The target is an SCP-2 sterol transfer family protein from Actinomycetota. Its binding site is a largely hydrophobic surface formed by helices and a short stretch of strand, with several charged residues mixed in.

Target sequence: MSTADTKALIAQVITGFQQEVPALQKLKLVFELELRGRGDIQLFRVEVPGPKITRDIASDAKVRLSVPRAEFNELAKDNTIRHWREQFQVGHVTASGPPEILKLIANVVLKQDERTRTRRLSARNSAA

The starting design is a 64-residue helical minibinder: SDEIDEMVEAMEAMDDPDEKEAAFERIRDRILERGGGPEAFFQIFMVALIAEASIREARRRRAQ

Predicted starting complex, target first:
Amino acid sequence: MSTADTKALIAQVITGFQQEVPALQKLKLVFELELRGRGDIQLFRVEVPGPKITRDIASDAKVRLSVPRAEFNELAKDNTIRHWREQFQVGHVTASGPPEILKLIANVVLKQDERTRTRRLSARNSAA
Amino acid sequence: SDEIDEMVEAMEAMDDPDEKEAAFERIRDRILERGGGPEAFFQIFMVALIAEASIREARRRRAQ
């Protein structure tokens, strides 16, 4: 599979997640995607929300996602958050990064109500 | 099957988006009680994605 084909597949996966969870459009992040083959590793710099994918050094990436190439291909065919979570649970998909960045990412998706609540509280305090 | 998996299934089965949101908060808290390492935060992120999709769909159904 060519580099261009792989980039298109990665973009398809990310777009699918963004469609299923529109709140992900608000997550700005650069991460490294590691695809593990037989005896080789392919590294991609992935910028979201874009998405923008380059096969280049991801020196600005704080987070790495690592997936065996075969499992990545299968996940792309039936691309749901549930299937990706299952692959995390069995240890096929792994993720790493600084704990503070991982914590921020975990909190972004459901902070819509907290952002509204915080803005409401801030407006109240300013008016008082 | 795992306790967290059972909680996620129960959350997805709920009809009320506000109950789903409260259920997610309990799942997040339970994951953190087990440990606050990198795996916990990735698990919380994955569950948050599931919860957001489920809550959004429940809100869509309620509006119809």

Every structure and binding outcome here is computed, and nothing has been measured.

The binder's third helix makes most of the starting interface. Its F41, F42, F45, M46 and L49 lie against target residues that include V21, L24, I81, W84, A95, L102 and A106. Each trial mutates the best binder so far, called the parent.

Trial 1. What happens with F to E at position 45, M to S at position 46 and L to I at position 49?

Result: Computed binding goes down sharply. In the parent, F45 rests on target L24, I105, A106 and V109, M46 on target W84 and R85, and L49 on a patch around target V21. The variant cannot be placed reliably, plausibly because charged and polar groups now face a greasy surface.

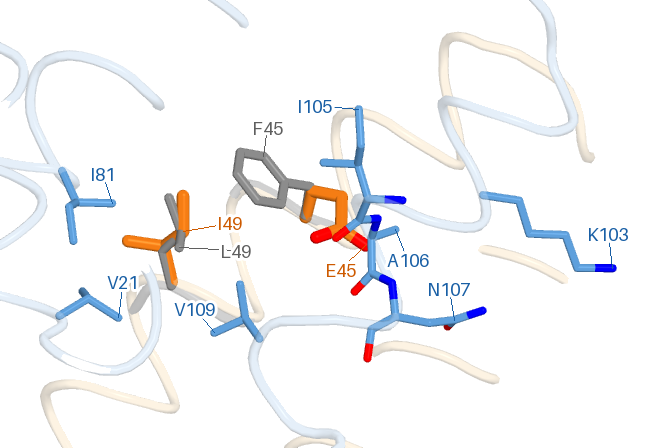
L to I at position 49 and F to E at position 45 are overlaid on the parent's pose, with old side chains gray, new ones orange, and target residues including V21, I81 and I105 blue. The close-ups each come from a single predicted structure, whose polar contacts are dashed; the text goes by what most predictions agree on, which may be fewer bonds.

Trial 2. How does the binder fare with M to Y at position 46, I to W at position 50 and E to V at position 52?

Result: It is a far poorer predicted binder. The parent's I50 touches target I81, while its E52 lies along target V21, A23, V109 and L110. No dependable complex emerges. Bulky rings at 46 and 50 may crowd the interface, though the loss of E52 could matter too.

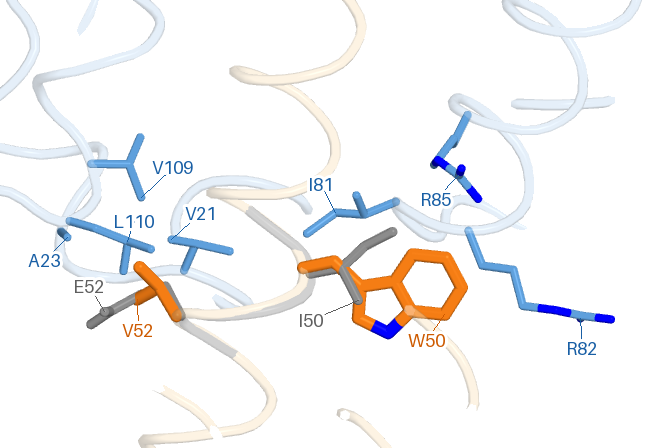
E to V at position 52 and I to W at position 50 are laid onto the parent's pose near target V21, I81 and L110.

Trial 3. What about E to I at position 21, L to S at position 49 and E to Y at position 52?

Result: The variant underperforms badly in silico. Binder E21 has no stable target contact to lose, but L49 nestles among target F17, V21, L24, I81 and V109. The new binding geometry is uncertain. A small, polar serine would probably cover that patch poorly.

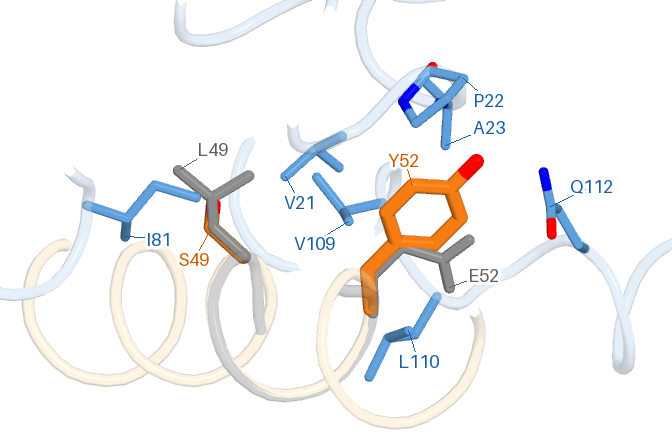
L to S at position 49 and E to Y at position 52 appear on the parent's pose with target V21, A23 and V109.

Trial 4. What follows from F to D at position 41, F to W at position 45 and I to F at position 50?

Result: Predicted binding falls steeply. The parent's F41 leans on target L102 and K103, and the variant has no trustworthy placement. Aspartate removes that ring while the other mutations add bulk, so both lost packing and crowding are possible causes.

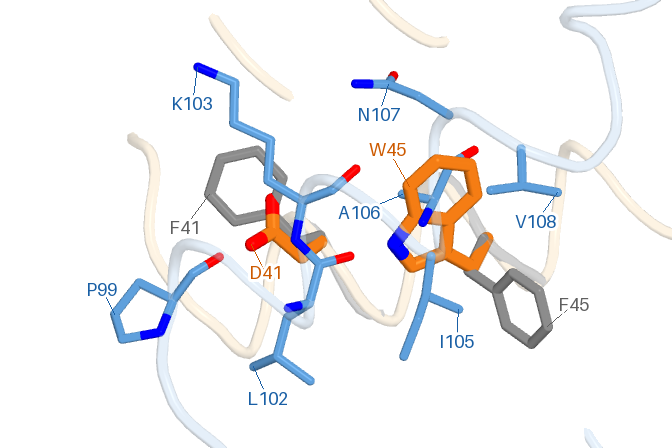
F to W at position 45 and F to D at position 41 are superimposed on the parent's pose beside target L102, K103 and I105.

Trial 5. What is the effect of F to L at position 24, I to L at position 44 and I to V at position 50?

Result: This is a much poorer predicted binder. In the parent, these positions touch target L110, A106 and I81, respectively. All stay hydrophobic, yet no convincing complex forms. Side-chain shape may matter, at the interface or within the binder, but the contacts do not settle the cause.

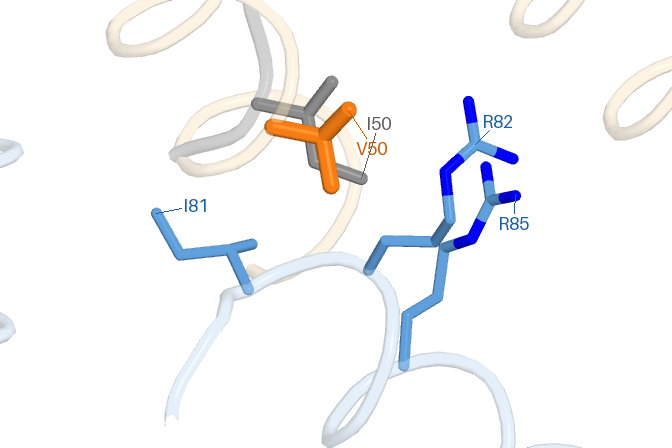
I to V at position 50 is shown with target I81, R82 and R85.

Trial 6. What does F to M at position 42 do?

Result: Computed binding goes up. Binder F42 contacts target V63, A95, S96 and L102, whereas M42 keeps A95 and reaches target F88. Binder P38 now meets target L102. The flexible methionine may let this end of the helix settle more comfortably than a rigid ring does. The mutation is carried forward into the new parent.

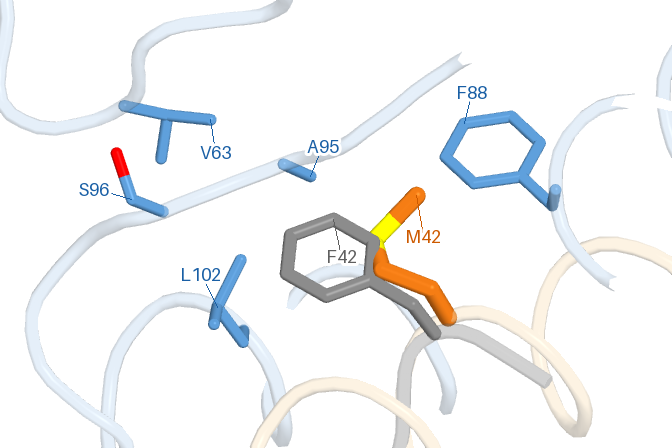
F to M at position 42 is shown among target V63, F88, A95, S96 and L102.

Trial 7. What happens with E to N at position 39, F to Y at position 41 and I to D at position 50?

Result: The variant far outperforms its parent in silico. Where binder E39 has no lasting contact, N39 hydrogen bonds to the backbone of target F88, V93 and A95 and rests against F88. Binder Y41 keeps target L102 and K103 and adds A106, while D50 still touches target I81.

Elsewhere, binder P38 gains target A95 as M42 loses it, binder Q43 meets target F88, and binder D5 loses its hydrogen bond to target Q89. Asparagine's amide can both donate and accept hydrogen bonds, which suits exposed backbone and may explain the gain, although this trial does not isolate it. All three mutations join M42 in the new parent.

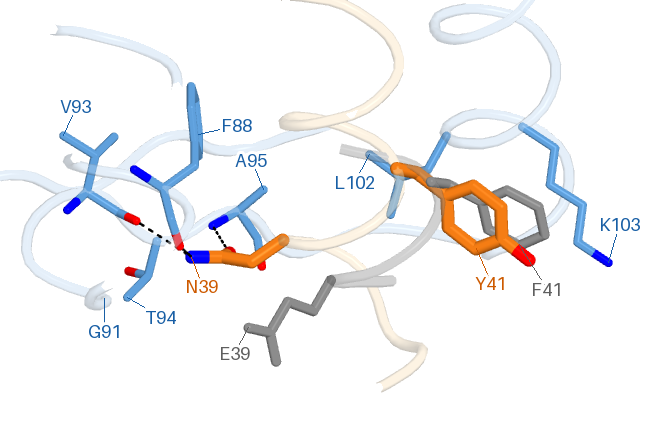
F to Y at position 41 and E to N at position 39 are shown with target F88, V93, A95 and L102.

Trial 8. How do D to A at position 5, P to I at position 38 and F to V at position 45 play out?

Result: Computed binding drops a long way. Alanine removes binder D5's salt bridge with target R85, while I38 keeps proline's contacts and adds target G97. Binder V45 picks up target L102 but no longer reaches L24 or L27. Binder N39 also loses its backbone hydrogen bonds, suggesting that the disruption spreads beyond the mutated positions.

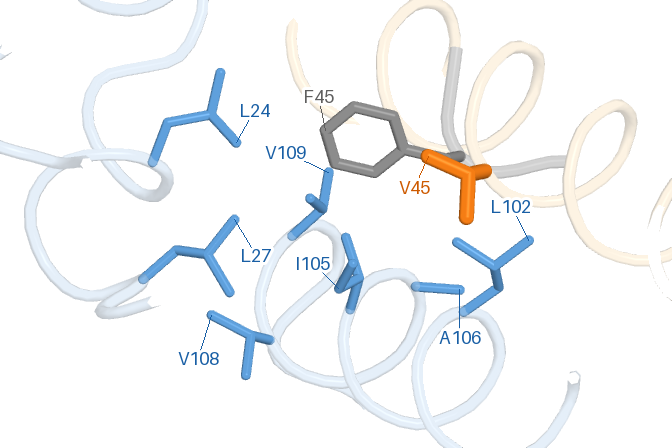
F to V at position 45 is shown near target L24, L27, L102 and I105.

Trial 9. What comes of F to H at position 45, L to K at position 49 and E to G at position 52?

Result: The design is a far poorer predicted binder. The parent's F45 and L49 cover hydrophobic target residues including L24, I81 and I105, and the variant finds no clear binding mode. Burying histidine and a charged lysine there is probably costly, and glycine may weaken the helix.

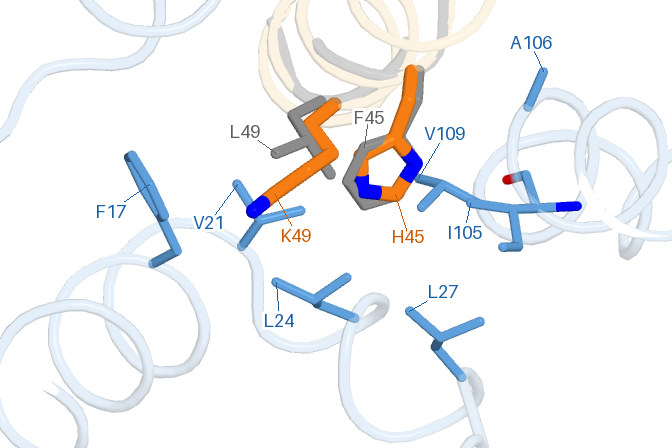
L to K at position 49 and F to H at position 45 are overlaid on the parent's pose with target V21, L24 and I105.

Trial 10. What does M to H at position 46 do?

Result: Computed binding goes down heavily. Binder M46 fits among target F17, I81, W84, R85 and F88, and with histidine the complex cannot be modelled reliably. As the only mutation, it accounts for the loss. The pocket seems to prefer a flexible, nonpolar chain to a polar ring.

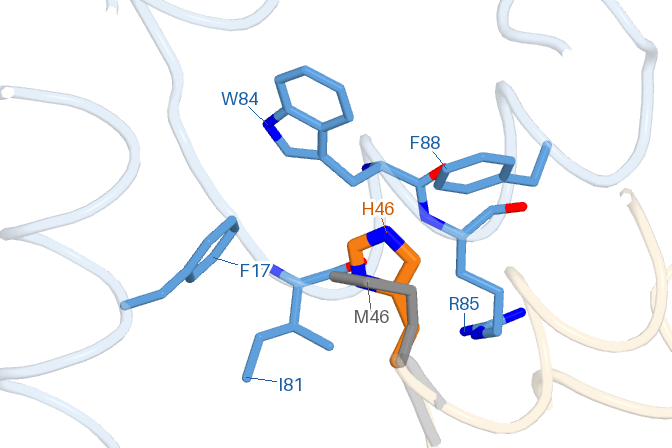
M to H at position 46 is laid onto the parent's pose among target F17, I81, W84, R85 and F88.

Trial 11. What about D to E at position 2, E to P at position 25 and F to Y at position 45?

Result: In silico, the variant underperforms by a wide margin. Binder position 2 loses its hydrogen bond to target Q89, and Y45 keeps most of phenylalanine's contacts, trading target L27 for V109. Position 25 has no regular target contact before or after. Proline may disturb the binder's second helix, or tyrosine's hydroxyl may sit poorly in a nonpolar patch.

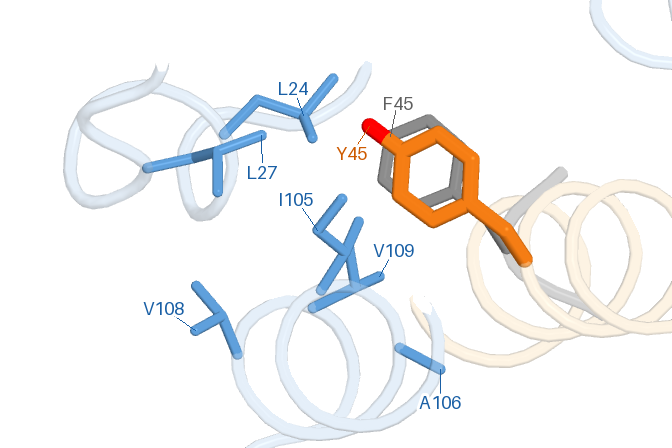
F to Y at position 45 is shown with target L24, L27, I105 and V109.

Trial 12. How does the binder respond to N to G at position 39?

Result: It becomes a much poorer predicted binder. Glycine has no side chain to bond with the backbone of target F88, V93 and A95, and the binder's placement becomes uncertain. This supports an anchoring role for N39, though glycine's extra flexibility could contribute.

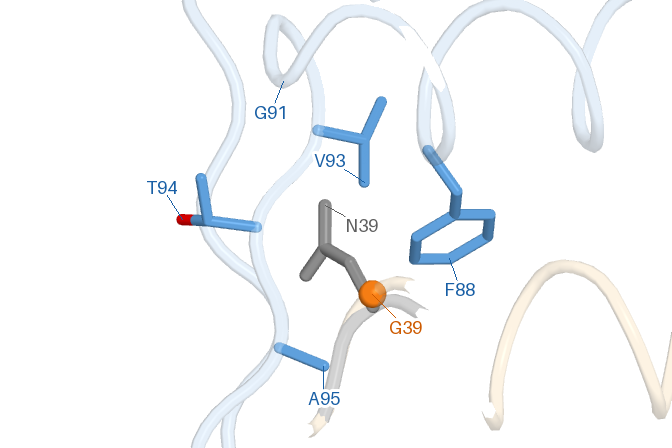
N to G at position 39 appears on the parent's pose beside target F88, V93 and A95.

Trial 13. What follows from D to E at position 2, A to S at position 22 and R to E at position 56?

Result: Computed binding is essentially unchanged, and the parent stays. Binder D2's hydrogen bond to target Q89 disappears, as does R56's glancing contact with target E20 and P22. Position 22 has no persistent target contact in either form. These peripheral interactions appear to contribute little.

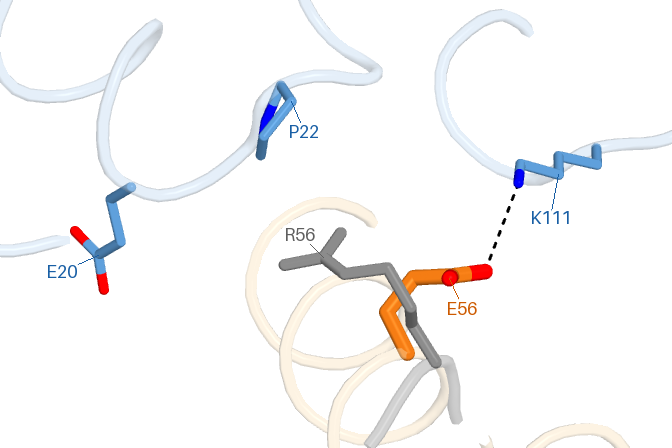
R to E at position 56 is shown with target E20, P22 and K111.

Trial 14. What is the effect of Q to G at position 43, V to A at position 47 and E to K at position 52?

Result: Predicted binding goes down sharply. Glycine gives up binder Q43's contacts with target F88 and Q89, while position 47 only grazes target R85 either way. Binder K52 forms a salt bridge with target D113 but loses A23 and L110, and binder P38 leaves target A95 and L102. The new charge pairing apparently cannot offset lost packing or a more flexible helix.

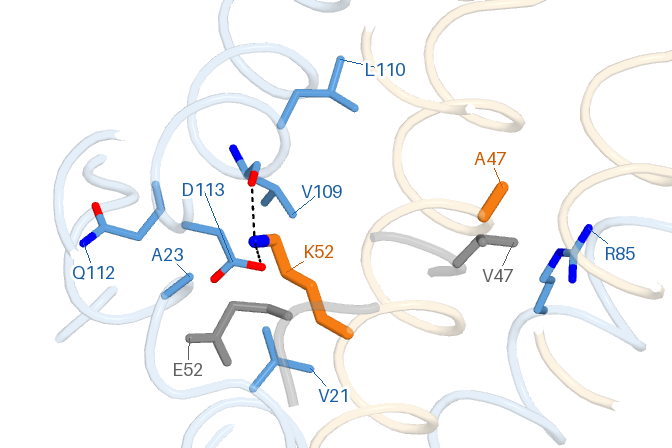
E to K at position 52 and V to A at position 47 are shown with target V21, R85, L110 and D113.

Trial 15. What happens with F to L at position 24, R to E at position 34 and F to A at position 45?

Result: The variant greatly underperforms the parent in silico. Binder F24 touches target L110 and R34 only brushes target Q89, while F45 spans target L24, L27, I105 and A106. No reliable arrangement is found after mutation. Alanine would leave much of the ring's space empty, a likely contributor.

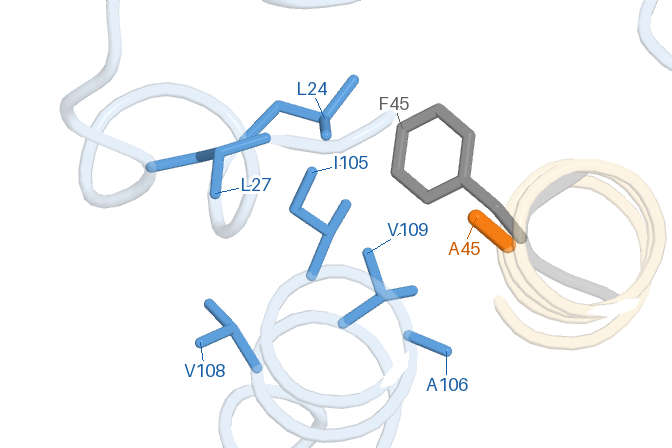
F to A at position 45 is shown among target L24, L27, I105 and A106.

Trial 16. How do N to G at position 39, L to A at position 49 and R to E at position 56 play out?

Result: Computed binding falls far below the parent's. The variant has no well-defined position on the target. Glycine at 39 causes a large loss by itself, so the added cost of shortening L49, which contacts target V21, L24, I81 and V109, cannot be separated out.

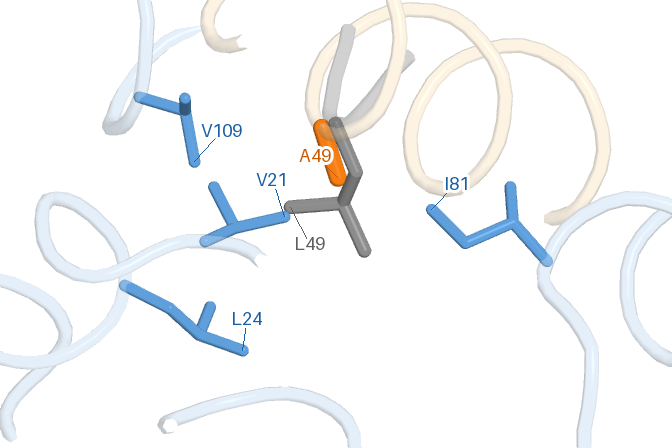
L to A at position 49 is overlaid on the parent's pose with target V21, L24, I81 and V109.

The best design overall comes from trial 7 and carries N39, Y41, M42 and D50: SDEIDEMVEAMEAMDDPDEKEAAFERIRDRILERGGGPNAYMQIFMVALDAEASIREARRRRAQ

It is a far better predicted binder than the starting design, and its interface is modelled with confidence.

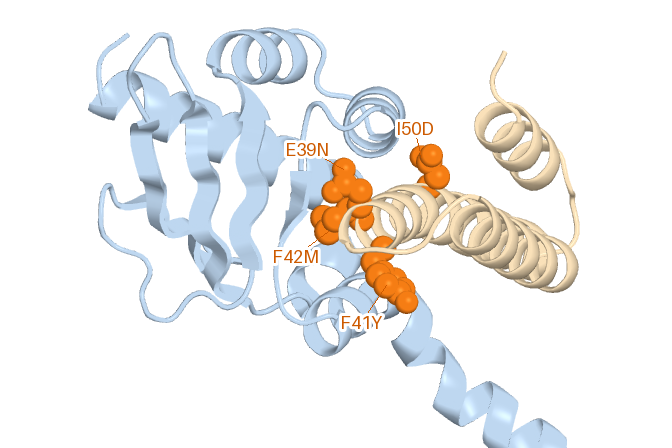
The final complex shows the target in pale blue and the binder in pale orange, with side chains that differ from the start as orange spheres.

For this target, the predictions favor a helix with a hydrophobic face and a polar anchor at one end. Single mutations give the clearest evidence: asparagine over glycine at binder position 39, against the backbone of target F88, V93 and A95; methionine over phenylalanine at 42, beside target F88; and methionine over histidine at 46, in the pocket around target W84.

Combined mutations suggest keeping binder F45 and L49 on the hydrophobic surface around target L24, and E52 along target V21 and L110. Binder Y41 offers an aromatic ring to target L102 and A106, and D50 is accommodated beside target I81, though neither is tested alone. Positions 2, 22 and 56 look more forgiving.

The predictions argue against polar, charged or much smaller side chains at binder positions 45, 46 and 49, against larger rings at 45, 46 and 50, and, more tentatively, against new glycines or prolines within the helices.